Substitutions in a minibinder against a Hyphomicrobiales host attachment protein

The starting design is a 69-residue minibinder that lays three strands against a host attachment protein from Hyphomicrobiales. All structures and binding effects described here come from prediction, not measurement.

The target, possibly one domain of the protein: MQEDIMRRETTWVVVADGARARILEALGVGAGLRQIENGTMAGSRDLASEIGSDRPGRSYESVGGQHHAVEPHTPVRESLERAFIEAVIDRLVEAKKAGQFDRLVFVAAPHALGAFRALAPEALQQKVVGTLDKDLTREPNEAIAEAVRAFAPV

The starting design: EEERYRAGDGSKYYARTYRIRLEDGKEYYLTRLILEKRGKIVVYYLLVPASEDYRERFREFLRRILEAQ

Predicted starting complex, target first:
């Protein structure tokens, strides 16, 4: 009856930086977080991925700006981080379309949070009920739950 | 532009290519490849000078990734 008449709101917690993300589901007050299936995303820094003629590895370090009169130069690292956050956004958009969550807490290092705000569609951003400007990608679920308790039933 | 594909073993992959200008003043195509495998999502990057055919390079790159599975 409860599931048939009133559906409980599902809250997801995303923790991200420019190279990795974890997607977790809040299980209820006092019940903590569970990582969802296909909820671990990692950029190629964890795997060797330099491809092309005589490019055995890529440096993600900024090499400094070059000036062009009217066009900005983008460090390769910033381009990779933006592309990674778009991948996270795409994953969330597909999950929302599939009805897998109703509310979102987005926890990320400043650059990744900024990219999310700039790139995420308005429909996805409207599901955000909290943000935390911290890189918690390496923290255990218990620490993440404590950090987001003000926004999610954990 | 986003391209979606399914490998013969059932793996899903997606690619999107950006045209970017790097700090050396030259333009490149950056292709982001997303591969779903073993319950995880892995993101690969391919960087190709804009003077080259990035689609041909991507096909070779993708073949290597899929064969390494």
């Amino acid at each position: 009856m409860q599931e048939d008449i009133m559906r409980r709101e599902t809250t997801w917690v995303v923790v991200a930086d420019g190279a990795r993300a974890r997607i977790l589901e809040a299980l209820g007050v006092g019940a903590g977080l569970r990582q969802i299936e296909n909820g671990t995303m990692a950029g190629s820094r964890d795997l060797a991925s330099e491809i092309g003629s005589d490019r055995p590895g890529r440096s993600y370090e900024s090499v400094g700006g070059q000036h062009h009169a009217v066009e900005p130069h983008t460090p390769v690292r910033e381009s990779l981080e933006r592309a990674f956050i778009e991948a996270v956004i795409d994953r969330l958009v597909e999950a929302k379309k599939a009805g897998q969550f109703d509310r979102l807490v987005f926890v990320a290092a400043p650059h990744a949070l900024g990219a999310f705000r700039a790139l995420a569609p308005e429909a996805l951003q409207q599901k955000v009920v909290g943000t935390l400007d911290k890189d918690l990608t390496r923290e255990p679920n218990e620490a993440i739950a404590e950090a987001v308790r003000a926004f999610a039933p954990v | 532009e986003e391209e979606r594909y399914r490998a013969g073993d059932g793996s899903k992959y997606y690619a999107r290519t950006y045209r970017i200008r790097l700090e050396d003043g030259k333009e490149y195509y950056l292709t982001r490849l997303i591969l779903e495998k073993r319950g995880k999502i892995v993101v690969y990057y391919l960087l190709v000078p804009a003077s080259e055919d990035y689609r041909e390079r991507f096909r070779e790159f993708l073949r290597r990734i899929l064969e390494a599975q």

The binder's third strand pairs with a target strand, Ile41 and Val43 making backbone hydrogen bonds to target Thr40, Ala42 and Ser44. Binder Leu30, Ile34, Val43 and Tyr45 cover a neighboring target helix around Leu80, Phe84 and Ala87. Binder Arg4, Arg16 and Arg32 form salt bridges along that helix's acidic stripe of Glu86, Asp90 and Glu94.

Each candidate makes one substitution in the template, the best design so far, which is initially the starting design.

1. Glu23Phe replaces a binder loop residue that rests on target Pro75. The substitution may make the binder far less potent than the template, according to the prediction, and is dropped. No reliable pose emerges, so contacts cannot explain the loss. One possibility is that this loop suits a flexible, charged side chain better than a large hydrophobic ring.

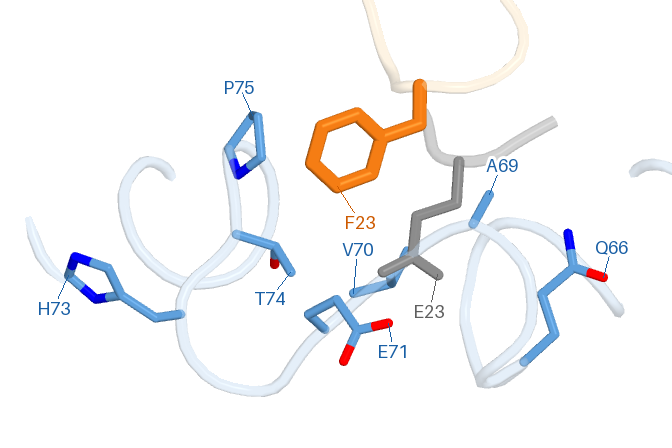
Glu23Phe near target His73, Thr74 and Pro75, with the old side chain gray, the new one orange and target residues blue. Only one of the repeated predictions is pictured each time, with dashes for its possible hydrogen bonds; the text follows the consensus of the predictions, so the two can differ.

2. Leu46Ile alters a residue in the binder's third strand that has no consistent target contact. Here the substitution sharply lowers predicted binding, and leucine stays. The candidate cannot be placed with confidence. Isoleucine branches closer to the backbone, which might disturb the packing that positions this strand.

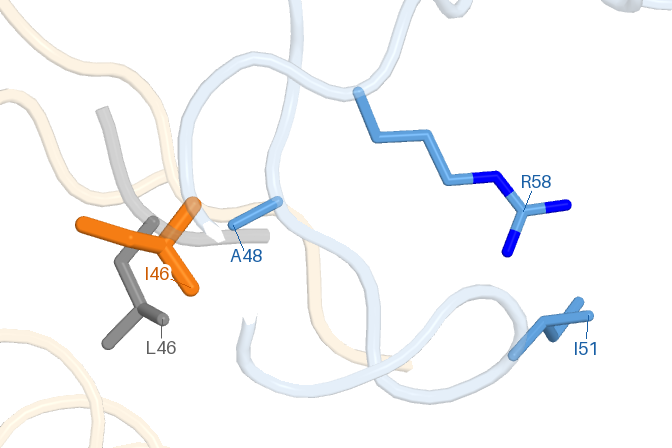
Leu46Ile with target Ala48, Ile51 and Arg58.

3. Tyr18Phe removes the hydroxyl from a first-strand binder residue that touches target Ala83 and Glu86 and hydrogen-bonds to the latter. The model says the interface remains about as strong, so the template stands. Phenylalanine still lies against Glu86, and binder Glu2 no longer sits near the like charge of target Asp90. The lost hydrogen bond seems to be worth little, or its loss is offset.

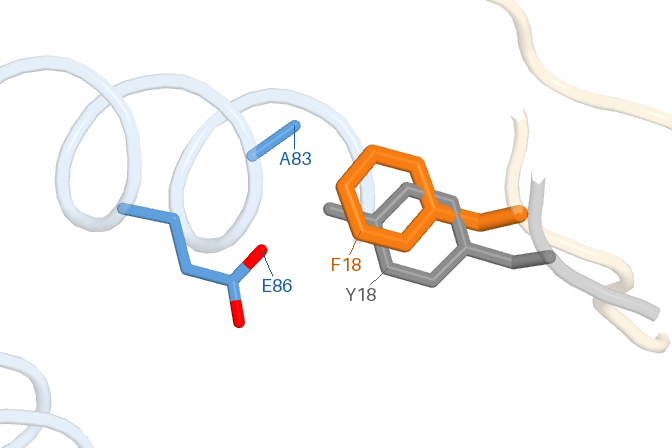
Tyr18Phe with target Ala83 and Glu86.

4. Tyr45Gln replaces a ring on the binder's third strand that lies against target Gly43 and Leu80. In terms of predicted binding, this is a large step backward, and tyrosine stays. The candidate has no dependable pose. The ring spans the target's strand and helix, a space that a slimmer, polar glutamine probably fills poorly.

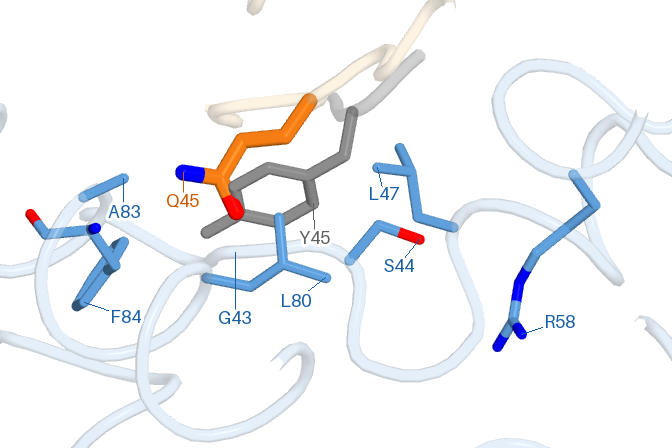
Tyr45Gln with target residues including Gly43, Leu80, Ala83 and Phe84.

5. Leu30Met changes a second-strand binder residue that contacts target Ser79 and Leu80. The prediction suggests a less potent binder than the template, so leucine is retained. Where methionine would sit is uncertain. Both side chains are hydrophobic, but branched leucine may fit the helix surface better than a longer, more flexible chain.

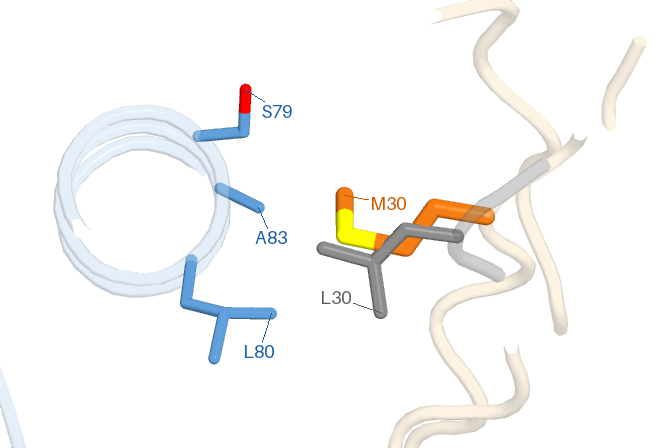
Leu30Met with target Ser79, Leu80 and Ala83.

6. Lys40Glu reverses a charge at the start of the binder's third strand, where the backbone hydrogen-bonds to target Asn38. Here predicted binding holds about steady, and the template is unchanged. The pose shifts, but glutamate makes the same bond. A contact made through the backbone plausibly depends little on side-chain charge.

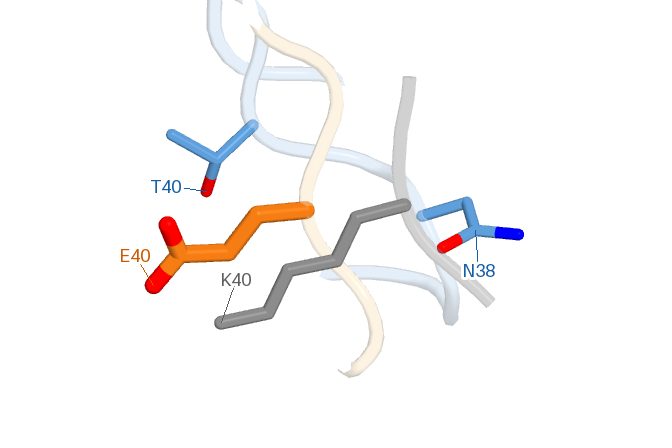
Lys40Glu with target Asn38 and Thr40.

7. Leu46Val shortens the third-strand binder leucine that lacks a regular partner on the target. The model says this weakens the interface, and it is set aside. No trustworthy pose shows why. Valine and isoleucine both branch at the beta carbon and both fare worse, valine less severely, which suggests that leucine's shape matters here.

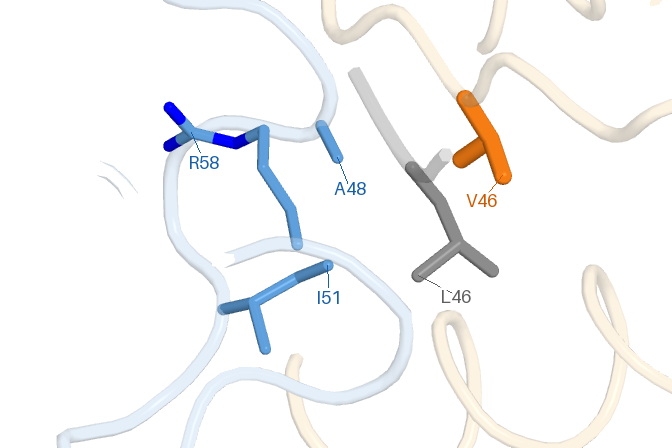
Leu46Val with target Ala48, Ile51 and Arg58.

8. Tyr45Phe keeps the binder ring that meets target Gly43 and Leu80 but removes its hydroxyl. For predicted binding, this is a major setback, and the template keeps tyrosine. The binder's placement becomes uncertain. Filling the space with a ring is apparently not enough, although the template shows no target hydrogen bond from the hydroxyl to explain its importance.

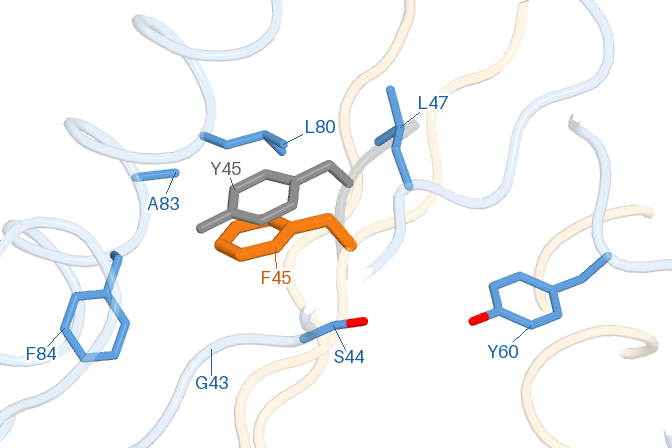
Tyr45Phe with target residues including Gly43, Ser44, Leu80 and Phe84.

9. Ile41Asn changes a third-strand binder residue that nestles against target Asn38, Met41 and Arg91 while its backbone pairs with Thr40 and Ala42. The candidate is predicted to be far less potent than the template and is discarded. No convincing complex emerges. Asparagine probably gives up both the nonpolar packing and the strand preference that support this pairing.

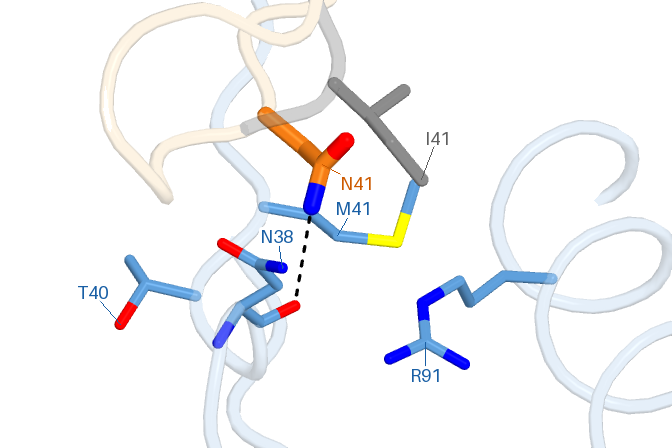
Ile41Asn with target Asn38, Thr40, Met41 and Arg91.

10. Arg57Trp puts a bulky aromatic group in the binder's helix, where arginine makes no lasting target contact. Here the substitution lowers computed binding and is not carried forward. The pose is unresolved, so contacts offer no explanation. An indirect effect on the binder's own fold is possible.

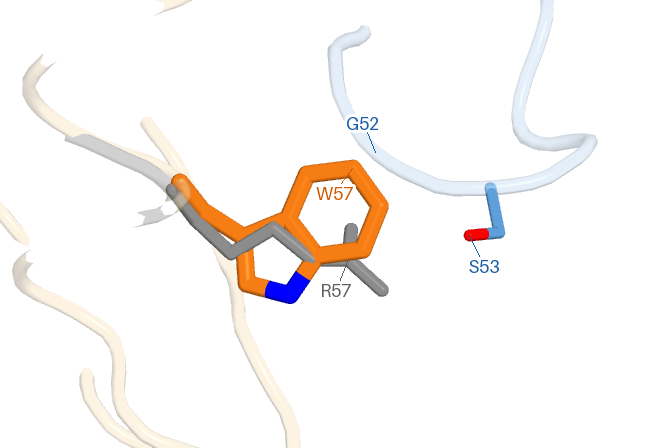
Arg57Trp, with the candidate laid onto the template's pose, near target Gly52 and Ser53.

11. Leu47Phe enlarges a third-strand binder residue that only grazes target Ile51. The model says the interface weakens, so leucine remains. The new ring's contacts cannot be assigned reliably. It may be too bulky or rigid for this part of the strand.

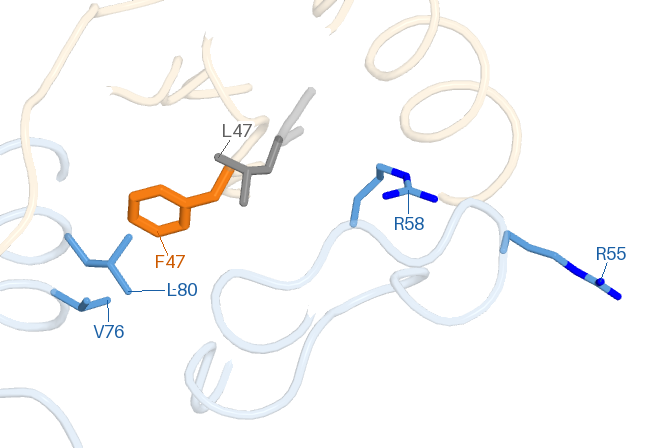
Binder Leu47Phe with target Arg55, Arg58, Val76 and Leu80.

12. Tyr18Lys puts a positive charge in place of the binder ring that touches target Ala83 and hydrogen-bonds to Glu86. In terms of predicted binding, this is an improvement, and the candidate becomes the template. Lysine forms a salt bridge with Glu86. The pose shifts, binder Leu30 and Arg32 lose their respective contacts with target Ser79 and Ala87, and binder Glu2 is no longer close to target Asp90. Tyr18Phe also relieves that repulsion without a gain, so the salt bridge is the likelier cause.

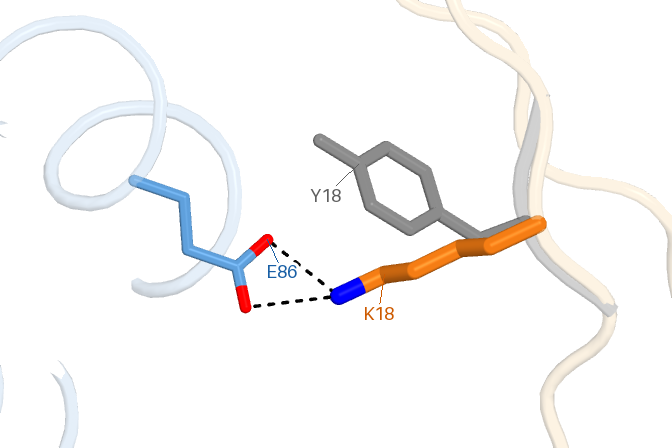
Tyr18Lys, with the earlier binder laid onto the candidate's pose, beside target Glu86.

13. Arg64Lys exchanges one positive residue for another in the binder's helix, at a position with no persistent target contact. The candidate is expected to be about as potent as the template and is not adopted. Lysine likewise finds no steady partner, though the backbone of binder Gly39 gains a hydrogen bond to target Asn38. Keeping the charge at a peripheral site probably disturbs little.

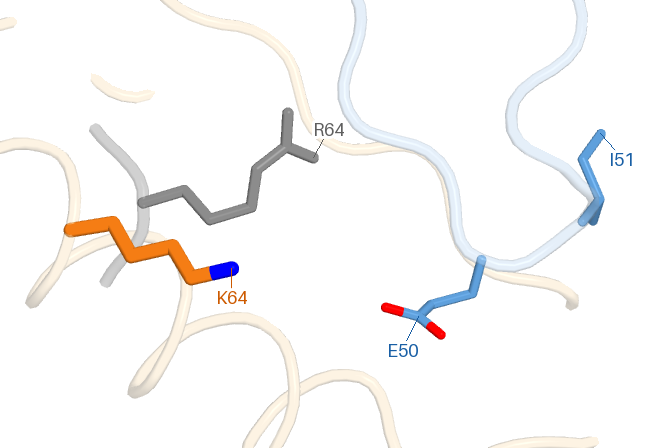
Arg64Lys with target Glu50 and Ile51.

14. Tyr44Leu replaces a third-strand binder ring that, in the present template, leans on target Ser44. Here the substitution lowers modelled binding, and tyrosine stays. Leucine still touches Ser44, the pose shifts, and binder Arg32 regains contact with target Ala87. These contacts do not account for the loss, though the broader ring may support the strand better.

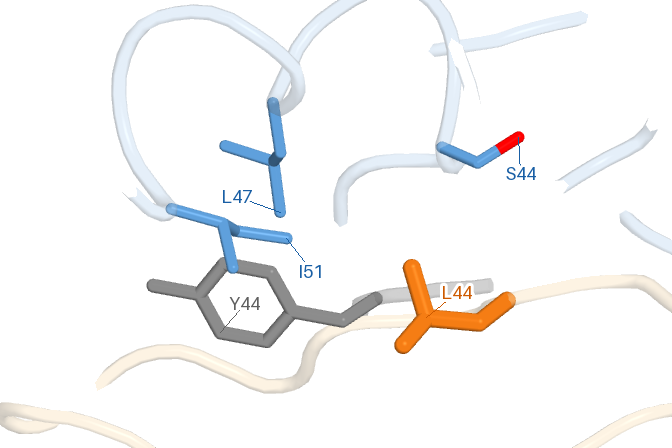
Binder Tyr44Leu with target Ser44, Leu47 and Ile51.

15. Arg32His shortens a second-strand binder residue that lies on target Ala83, hydrogen-bonds to its backbone and forms a salt bridge with Asp90. The model says interface strength is roughly preserved, and the template stands. Histidine keeps the packing against Ala83 but neither polar bond. Binder Ile41 and Tyr45 gain contacts with target Arg91 and Ala83 respectively, which may compensate.

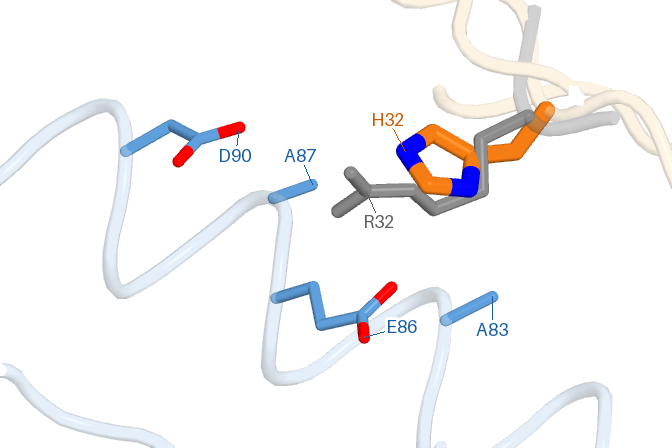
Arg32His with target Ala83, Glu86, Ala87 and Asp90.

16. Ile34Ser places a small polar residue on the binder's second strand, where isoleucine now only brushes target Ala87. In terms of predicted binding, this is a large improvement, and the candidate becomes the template. Serine itself hardly reaches Ala87 either. However, binder Arg32 gains a salt bridge with target Glu86 and packing against Ala87, while binder Glu36 gains a hydrogen bond to target Asn38. Removing bulk probably lets these neighbors on the strand settle against the target.

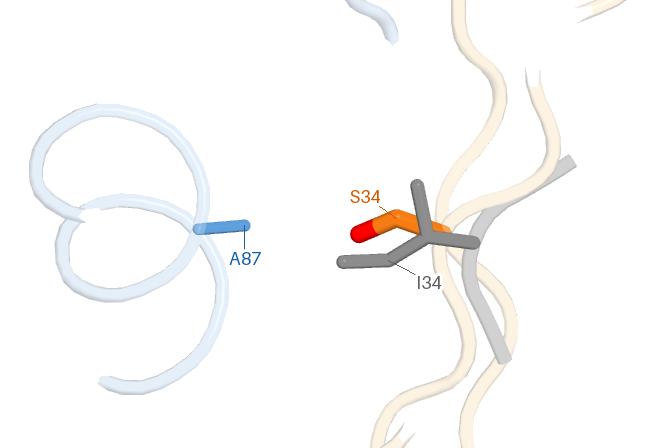
Ile34Ser with target Ala87.

The best design overall carries Tyr18Lys and Ile34Ser: EEERYRAGDGSKYYARTKRIRLEDGKEYYLTRLSLEKRGKIVVYYLLVPASEDYRERFREFLRRILEAQ

It is predicted to bind far better than the starting design, and its interface is modelled with confidence. The backbone pairing now runs further, joining binder Tyr45 to target Ala48 and binder Leu47 to target Ala48 and Glu50. Binder Glu52 lies near target Glu50, a possible repulsion that remains untested.

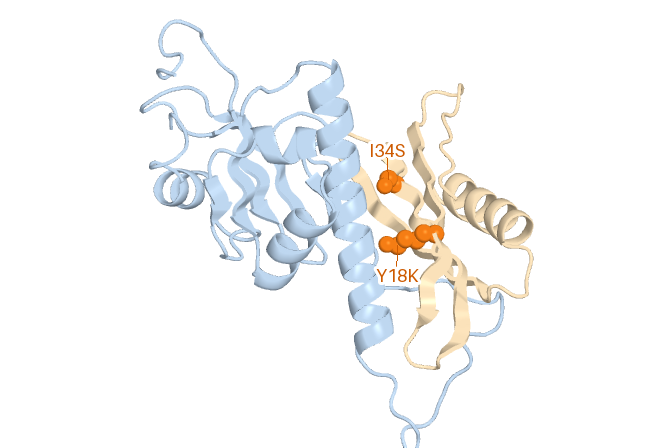
The whole final complex, with the target pale blue, the binder pale orange and the side chains from Tyr18Lys and Ile34Ser as orange spheres.

Against this target, the predictions favor a binder strand that pairs with the target's backbone and is supported by closely fitting side chains. On the binder, that means hydrophobic isoleucine at 41, tyrosine at 44, tyrosine with its hydroxyl at 45, and leucine at 30 against the target helix. They also favor positive charge facing the target's acidic stripe, notably binder Lys18 opposite target Glu86, and a small residue such as serine at binder position 34. Binder positions 32, 40 and 64 tolerate the substitutions tried, although Arg32 is tested only before it gains its second salt bridge.

The predictions disfavor polar amides at binder positions 41 and 45, large aromatic groups at 23, 47 and 57, and beta-branched residues at 46. Even conservative exchanges at 30, 45 and 46 cost predicted binding, so these positions appear to need a particular side chain and not merely one of the same chemical class.